Antibody Fv designs against a bacterial CHRD domain-containing protein

Target, a CHRD domain-containing protein (possibly one domain of it): MTVSLGQQNGSGESGSATLTKVGDRTKVVINLQSSSATAISQPAHIHKGSCAKLDPTPQYALTNVRVGKSTTTVNVKLDDLRKGSYAINVHKSMADLKTYVACGDIGSAKPSPSGGSGGYKY

Starting Fv, numbered sequentially along each chain: VH: EVKLVESGGGLGQPGGSLRLSCATSGFTLKDSMMNWARQPPGKALEWLGFITEPLYGETTEYSASVKGRFTISRDNSQGILYLQMNTLRAEDSATYYCARREDGIGSYWGQGTSVTVSS VL: DVLMTQTPLSLPVSLGDQASISCRFSQSLLYSDGSAFLEWYLQKSGQSPKLLIYKVSNRFSGVPDRFSGSGSGTDFTLKISRVEAEDLGVYYCFQALHEPFTFGGGTKLEIK

Co-folded model of the target and the binder:
């Protein structure tokens, strides 16, 4: 399945993630478009909730996005991600994890009940 | 007032170990990314590594010069940051600093603790 | 790999001179929003480093306005419009954008 990653916080970064079933695991491939930086390392995670209201506590770590790409096989079933309420979130840098730059809802993700102001819209 | 105080420096032997501490006050340690850096006498500053907040899994990264030999850890309840230095070498002789990053800004540094590794 | 070079290594000045210190990278470090985690520090003899400039161009609290920072993606500059005796010491640029984080080699600002 494909998840659209929309920019957050005026980042100018957007793209997509492809989620593929690999047995009982999920392969997540992020492709991120950026208007300027190619040398940056941007942390990425799967969070509970939706991009509108994320739980700031990451559930699954993804490899950092580098040169616009991240590839990770996470130990969770794709169907569990689809049935749950999860989003793919990309953080600005290891030095600024509290600022979000791209996010996309997995399936019909719902706002997290424990979600807070870990990210913001302008 | 934010304050960082390093301790535990002194003389080490090649191949030996030392543990440095960084006592923190004036902020909640668990909410901050923390860093270690060093400066050999008469030389440039060198970044050594970081440890992220517990929220992000306390993930560590290290410079190539110390990876596999040094370990950063934290005791968030006591407000103490640690640097465990194993397999000491003469080139590890330096002043060691802890530093806090808040909102992507490296605004606060300790005064440093000196380590000398004699052959 | 991103390479980082700070120049000059030594910068002799007279008090009241302008001074300029450069930090260069092999690749652009600007985000799409025009920001970067590039900092400038001053370390006076016997002291810990003190933050002067963060995010390329922002002066930290208490830093005089004679200090300014700028950058064009691969080139970043710290300028001192009128050097005072309290400005002498070693200046470092620092990037916290790409792992491993790195300091420049330092620039000693000294009286001739």
């Amino acid at each position: 399945m494909t998840v659209s990653l929309g920019q957050q916080n005026g980042s100018g970064e957007s793209g997509s993630a492809t989620l593929t079933k690999v047995g009982d695991r999920t392969k997540v491939v992020i492709n991120l478009q950026s208007s300027s930086a190619t040398a940056i390392s941007q942390p990425a995670h799967i969070h509970k909730g939706s991009c509108a209201k994320l739980d700031p506590t990451p559930q699954y770590a993804l490899t950092n996005v580098r040169v616009g790409k991240s590839t990770t096989t996470v130990n969770v079933k794709l169907d569990d991600l689809r049935k749950g309420s999860y989003a793919i979130n990309v953080h600005k840098s290891m030095a600024d994890l509290k600022t979000y730059v791209a996010c996309g809802d997995i399936g019909s993700a719902k706002p997290s009940p424990s979600g807070g102001s870990g990210g913001y819209k302008y | 007032e934010v304050k960082l105080v390093e301790s535990g420096g002194g003389l080490g032997q090649p191949g030996g170990s030392l543990r440095l501490s960084c006592a923190t006050s004036g902020f909640t340690l668990k909410d901050s990314m923390m860093n270690w850096a060093r400066q050999p006498p008469g030389k440039a500053l060198e970044w050594l590594g970081f440890i992220t907040e517990p929220l992000y899994g306390e993930t560590t990264e290290y410079s190539a010069s110390v990876k596999g030999r040094f370990t950063i850890s934290r005791d968030n309840s006591q407000g103490i940051l640690y640097l465990q230095m194993n397999t000491l070498r003469a080139e590890d002789s330096a002043t060691y600093y802890c530093a806090r990053r808040e909102d992507g800004i490296g605004s606060y540094w300790g005064q440093g603790t000196s380590v000398t590794v004699s052959s | 790999d991103v390479l980082m070079t700070q120049t000059p290594l030594s910068l002799p000045v007279s008090l009241g001179d302008q001074a300029s210190i450069s930090c260069r990278f092999s690749q652009s470090l600007l985000y799409s929003d025009g920001s970067a985690f590039l900092e400038w520090y001053l370390q006076k003899s016997g002291q810990s480093p003190k933050l002067l400039i963060y995010k390329v161009s922002n002066r930290f609290s208490g830093v005089p306005d004679r200090f300014s920072g700028s950058g064009s993606g691969t080139d970043f500059t710290l300028k001192i419009s009128r050097v005072e005796a309290e400005d002498l010491g070693v200046y470092y640029c620092f990037q916290a954008l790409h792992e491993p984080f790195t300091f420049g080699g330092g620039t000693k600002l000294e009286i001739k």

None of these binders was made or assayed; all structures and binding effects are predictions.

With VH Asp103Ser engineered into CDR-H3, the Fv was predicted to be a tighter partner for the target. The aspartate had only grazed target Lys98, and the serine lay just as lightly against target Ala95 and Asp96. Neighbouring VH Glu102, however, gained a salt bridge to Lys98. Removing an acid near target Asp96 may have eased repulsion while leaving the lysine to a better-placed partner. This design became the incumbent.

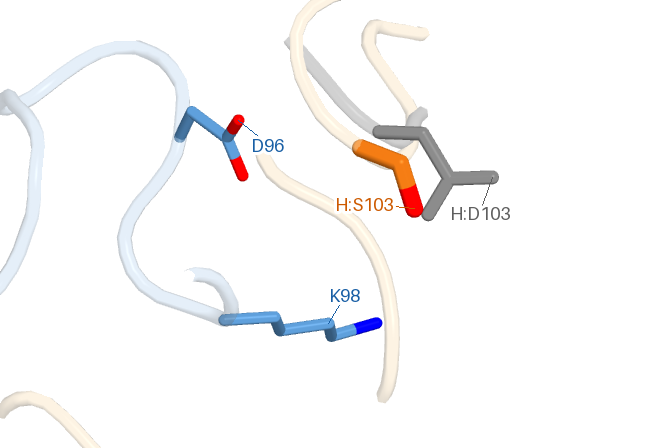
VH Asp103Ser near target Asp96 and Lys98, with the old side chain in gray, the new one in orange and target residues in blue. Dashes in these pictures mark polar contacts in a single prediction; a bond that most other predictions lack is treated as absent in the text.

The entry for VH Met33Ser, in CDR-H1, was a large predicted regression from the incumbent. The methionine had packed against target Met94 and Ala95. The serine design could not be placed on the target with confidence, so its contacts are unknown, but a short polar side chain probably could not cover that nonpolar patch. Met33 stayed.

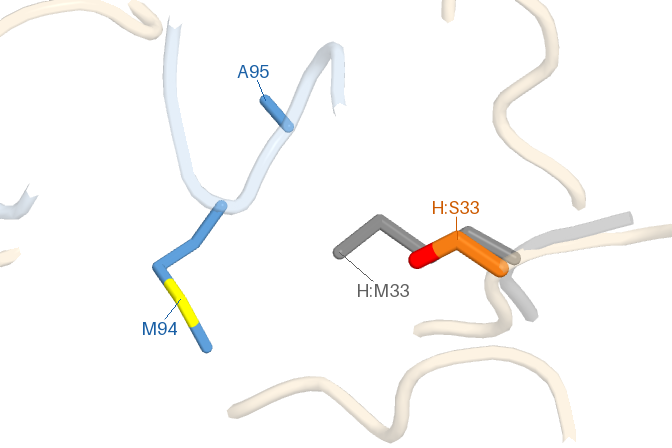
VH Met33Ser beside target Met94 and Ala95.

Set against the incumbent, VH Leu55Ile in CDR-H2 showed superior computed binding. Leucine had rested on target Thr57 and Pro58, whereas isoleucine only brushed Pro56, Thr57 and Pro58. Elsewhere, VL Ser32 gained a hydrogen bond to target Ser34. The lighter local contact does not readily explain the gain, though the position remained nonpolar. The substitution was carried forward.

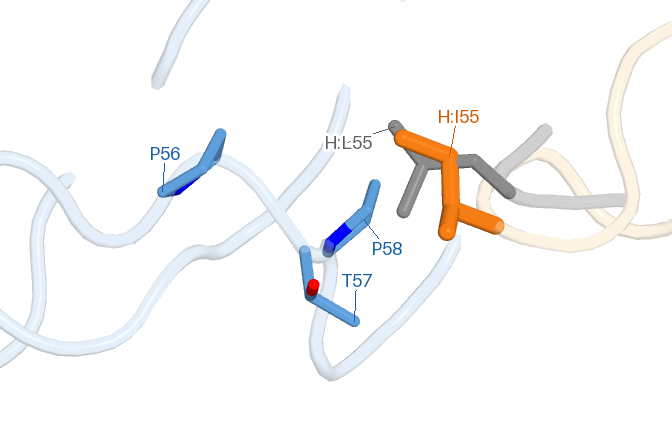
VH Leu55Ile beside target Pro56, Thr57 and Pro58.

VL Phe101Trp, in CDR-L3, was probably a neutral change for predicted binding. The larger ring reached target Met94 as well as Ala95, which the phenylalanine already touched. VH Ser103 gained a hydrogen bond to target Asp96, and VL Phe37 gained packing on Ala95. In exchange, VH Asp31, Met33 and Thr52 lost their contacts with target Lys98, Ala95 and Leu97, respectively. The extra bulk seemed merely to redistribute contacts, and Phe101 was kept.

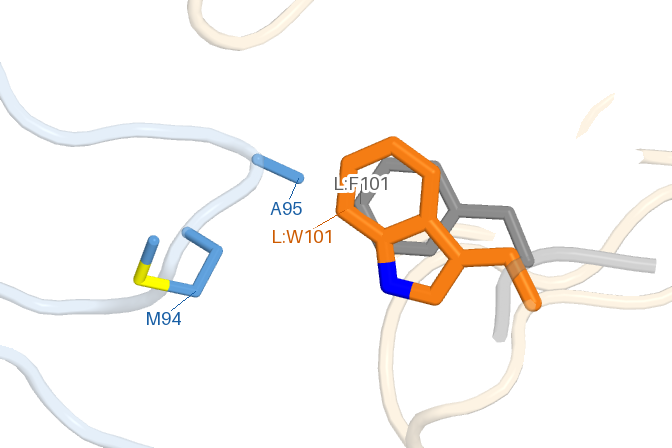
VL Phe101Trp beside target Met94 and Ala95.

Putting VH Ile55Glu into CDR-H2 gave the target a far looser partner in the model. Where isoleucine had skimmed target Pro56 through Pro58, glutamate packed on Thr57 alone and formed no salt bridge. VL Glu99 also traded packing on target Met94 for a hydrogen bond to Ser41. Since leucine and isoleucine both fared better, an unpaired charge probably suited this proline-rich stretch poorly. Ile55 remained.

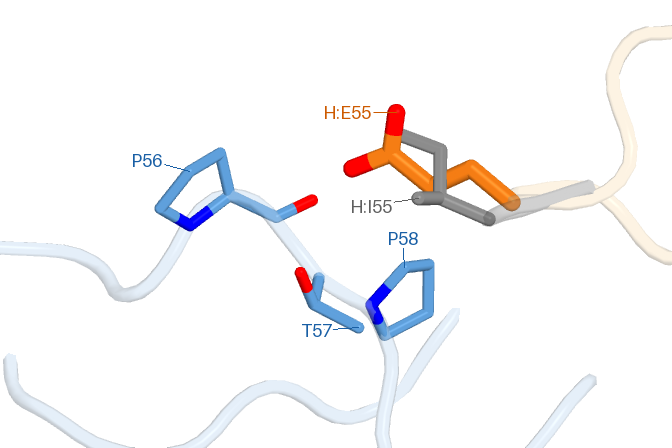
VH Ile55Glu beside target Pro56, Thr57 and Pro58.

VL Asp33Gly, in CDR-L1, went down as a regression in predicted binding. Glycine preserved the backbone hydrogen bond with target Ser11 but gave up the aspartate's packing on that residue and its salt bridge to target Lys92. VL Ser35 lost its hydrogen bond to the same lysine, and VL Ser32 came off target Gly12. New hydrogen bonds from VL Tyr31 to target Glu13 and Gln42 apparently could not make up for the disrupted network around Lys92. The incumbent stood.

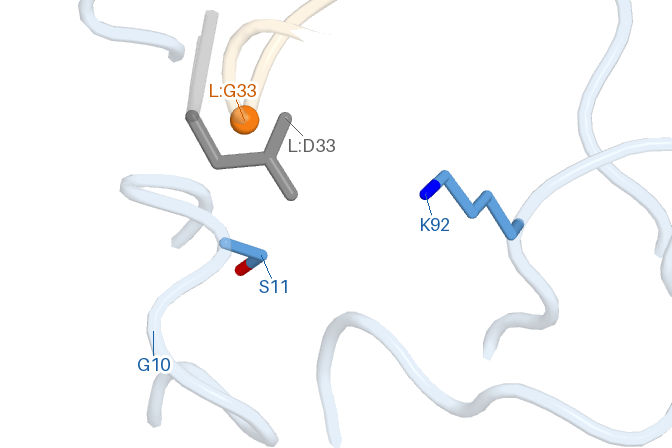
VL Asp33Gly near target Gly10, Ser11 and Lys92.

The VL Tyr31Phe/His98Val design, changed in CDR-L1 and CDR-L3, was computed to bind far better than the incumbent. Tyr31 had packed on target Ile40 and Lys92 and hydrogen-bonded to the Lys92 backbone. Phenylalanine gave up that bond, kept the packing and added Ser93. At VL position 98, histidine's contact with target Ile40 gave way to valine's with Ala39. VL Leu30 formed a backbone hydrogen bond with target Ala37, and VL Ser32 gained packing and a hydrogen bond at target Ser35, while VH Arg101 left target Ala95. Less polar side chains may have seated the loops better around Ala39 and Ile40, but neither substitution was tried alone, so the credit belongs to the pair. Both entered the incumbent.

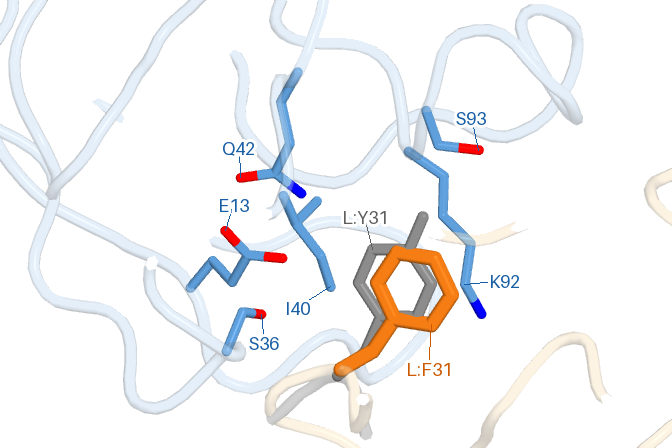
VL Tyr31Phe among target Glu13, Ser36, Ile40, Gln42, Lys92 and Ser93.

VL Leu97Gln, in CDR-L3, was likely neutral for modelled binding. Glutamine packed on target Ile40 as leucine had, and no other contacts changed. Its methylene groups presumably supplied enough nonpolar surface for this contact. Leu97 was retained.

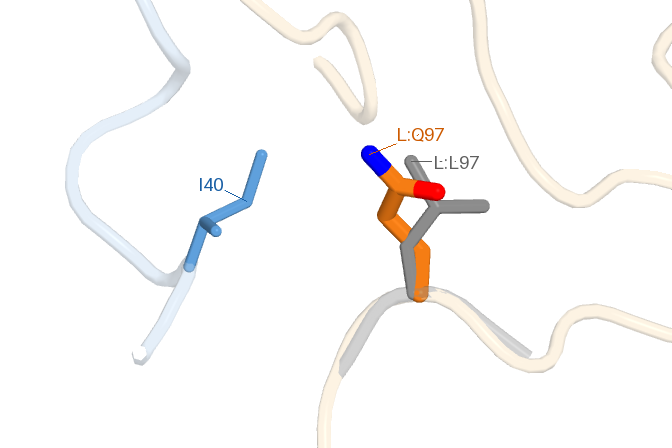
VL Leu97Gln beside target Ile40.

With VL Ser32Asp built into CDR-L1, the target was expected to find the Fv a looser partner. The serine had nestled against target Gly12 and Ser35 and made a web of hydrogen bonds with Ser34, Ser35 and Ser36. Aspartate packed on target Glu13, Ser34 and Ser35 but kept only the bonds to the backbone of Ser35 and Ser36. The backbone bond between VL Leu30 and target Ala37 also broke. A larger side chain probably fitted this pocket badly, and its charge may have been unwelcome beside Glu13. Ser32 stayed.

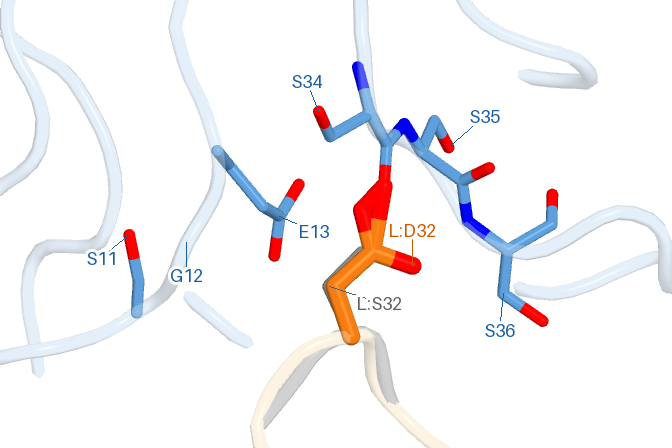
VL Ser32Asp among target Ser11 to Glu13 and Ser34 to Ser36.

The result for VH Glu53Tyr, in CDR-H2, was a predicted step back from the incumbent. Glutamate had scarcely reached target Leu97 and Lys98. Tyrosine packed on both, and VH Tyr56 picked up target His45. Across the interface, though, VL Ser32 lost packing and a hydrogen bond at target Ser35, plus a hydrogen bond to Ser36. The added bulk may have shifted the Fv at the expense of CDR-L1. The design was dropped.

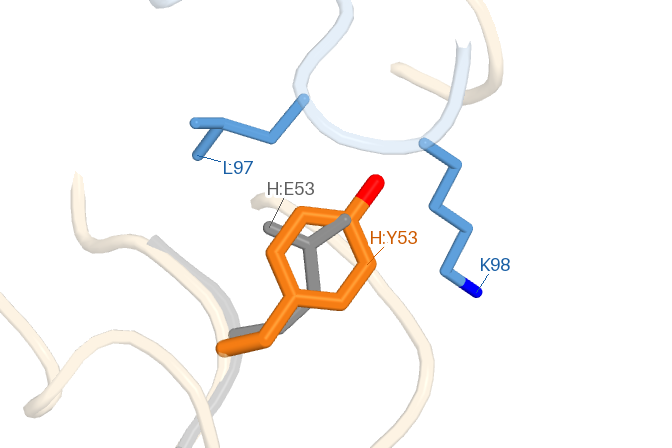
VH Glu53Tyr beside target Leu97 and Lys98.

Compared with the incumbent, VL Phe31Leu in CDR-L1 had inferior computed binding. Leucine still reached target Ile40 and Lys92 but missed Ser93. VL Ser32 lost some of its hold on target Ser35 and Ser36, and VH Thr59 left target Met94, although VH Arg101 regained Ala95. The broad, flat ring seemed to fill this site better than a smaller aliphatic group. Phe31 was kept.

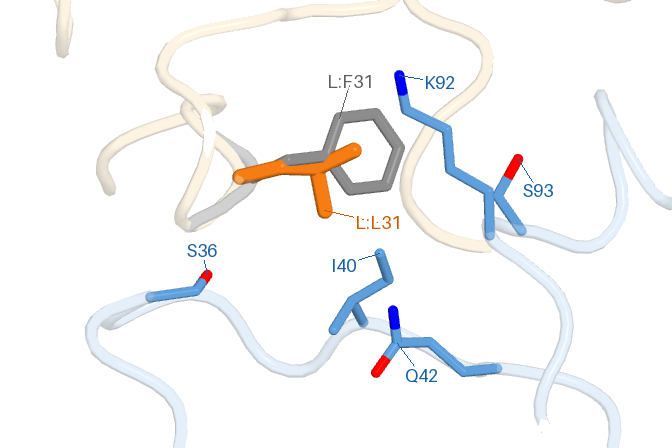
VL Phe31Leu among target Ser36, Ile40, Gln42, Lys92 and Ser93.

VH Tyr56Leu, in CDR-H2, probably made a much worse binder, by prediction. Tyrosine had packed on target Pro58, His91 and Leu97 and hydrogen-bonded to the Leu97 backbone. Leucine kept the Pro58 and Leu97 packing but lost both His91 and the bond. VH Ile55 settled onto target Pro56, while VL Ser32 lost packing on target Ser35. The ring's reach and its hydroxyl may both have mattered, though this substitution could not separate them. Tyr56 remained.

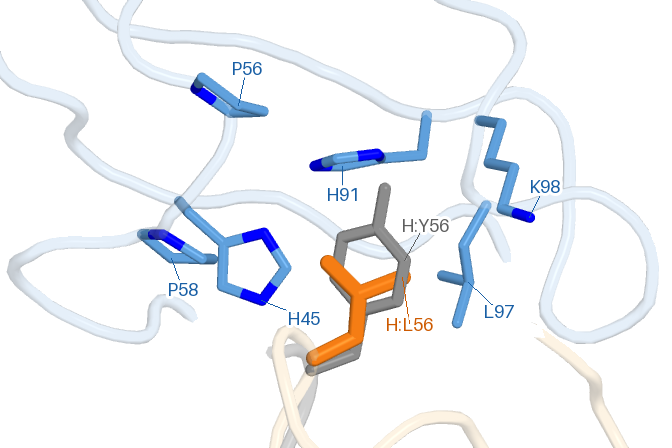
VH Tyr56Leu among target His45, Pro56, Pro58, His91, Leu97 and Lys98.

Introducing VL Ser32Tyr into CDR-L1 made the Fv a looser partner in the model. The ring spread over target Glu13, Ser34, Ser35 and Ile40, but of the serine's hydrogen bonds only that to the Ser35 backbone survived. VL Leu30 again lost its bond with target Ala37. Added packing by VH Met33 on target Met94 and VH Arg101 on Ala95 did not compensate. Charged and uncharged replacements had both lost ground, suggesting that the site needed serine's small size and well-placed hydroxyl. The incumbent was unchanged.

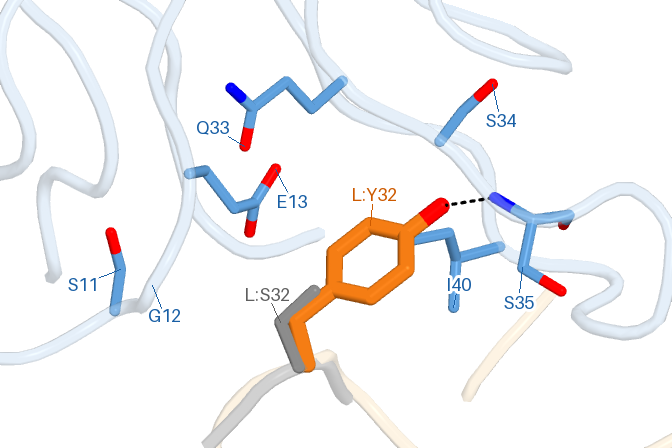
VL Ser32Tyr among target Ser11 to Glu13, Gln33 to Ser35, and Ile40.

VL Phe31Ile, in CDR-L1, registered as a predicted regression. Of the phenylalanine's contacts with target Ile40, Lys92 and Ser93, isoleucine kept only Lys92. VH Arg101 returned to target Ala95, but VL Ser32 lost packing on target Ser35 and hydrogen bonds to Ser36. As with leucine, an aliphatic side chain apparently neither spanned the site nor supported the neighbouring serine. Phe31 stayed.

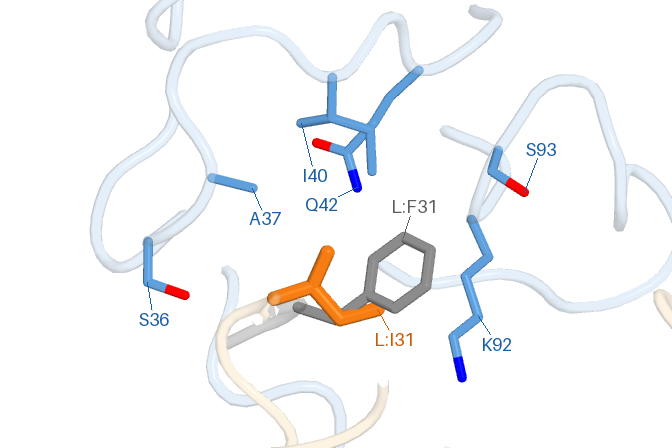
VL Phe31Ile among target Ser36, Ala37, Ile40, Gln42, Lys92 and Ser93.

The best design overall combined VH Leu55Ile/Asp103Ser with VL Tyr31Phe/His98Val. It had a confidently modelled interface and was predicted to bind far better than the starting Fv.

Final sequence: VH: EVKLVESGGGLGQPGGSLRLSCATSGFTLKDSMMNWARQPPGKALEWLGFITEPIYGETTEYSASVKGRFTISRDNSQGILYLQMNTLRAEDSATYYCARRESGIGSYWGQGTSVTVSS VL: DVLMTQTPLSLPVSLGDQASISCRFSQSLLFSDGSAFLEWYLQKSGQSPKLLIYKVSNRFSGVPDRFSGSGSGTDFTLKISRVEAEDLGVYYCFQALVEPFTFGGGTKLEIK

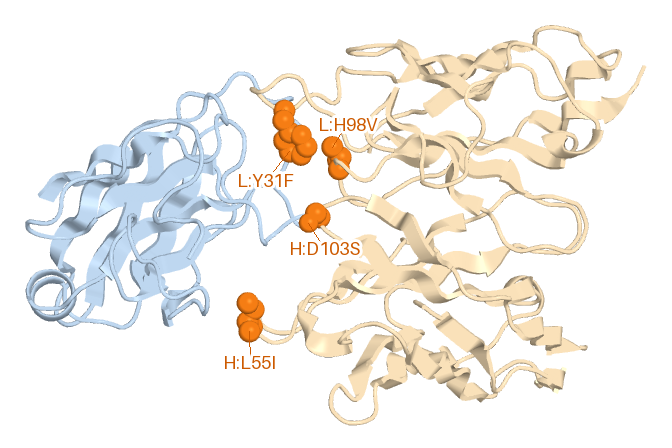
The final complex, with the target in pale blue, the binder in pale orange and side chains that differ from the start as orange spheres.

For this target, the predictions favored nonpolar cover of its Met94 and Ala95, supplied by VH Met33, VH Phe50 and VL Phe101, and a tyrosine at VH 56 to bridge its Pro58, His91 and Leu97. In CDR-L1 they favored an aromatic ring at VL 31 across target Ile40, Lys92 and Ser93, best as phenylalanine paired with VL Val98, and a small serine at VL 32 bonding to target Ser34 through Ser36. Acids suited positions where they met a target lysine: VL Asp33 with Lys92 and VH Glu102 with Lys98. Isoleucine was preferred at VH 55 and serine at VH 103, while VL 97 tolerated glutamine and VL 101 tryptophan.

The predictions weighed most heavily against serine at VH 33, glutamate at VH 55 and leucine at VH 56. They also disfavored enlarging VL Ser32, removing the VL Asp33 side chain, putting leucine or isoleucine at VL 31, and placing tyrosine at VH 53, where extra packing came with lost hydrogen bonds in CDR-L1.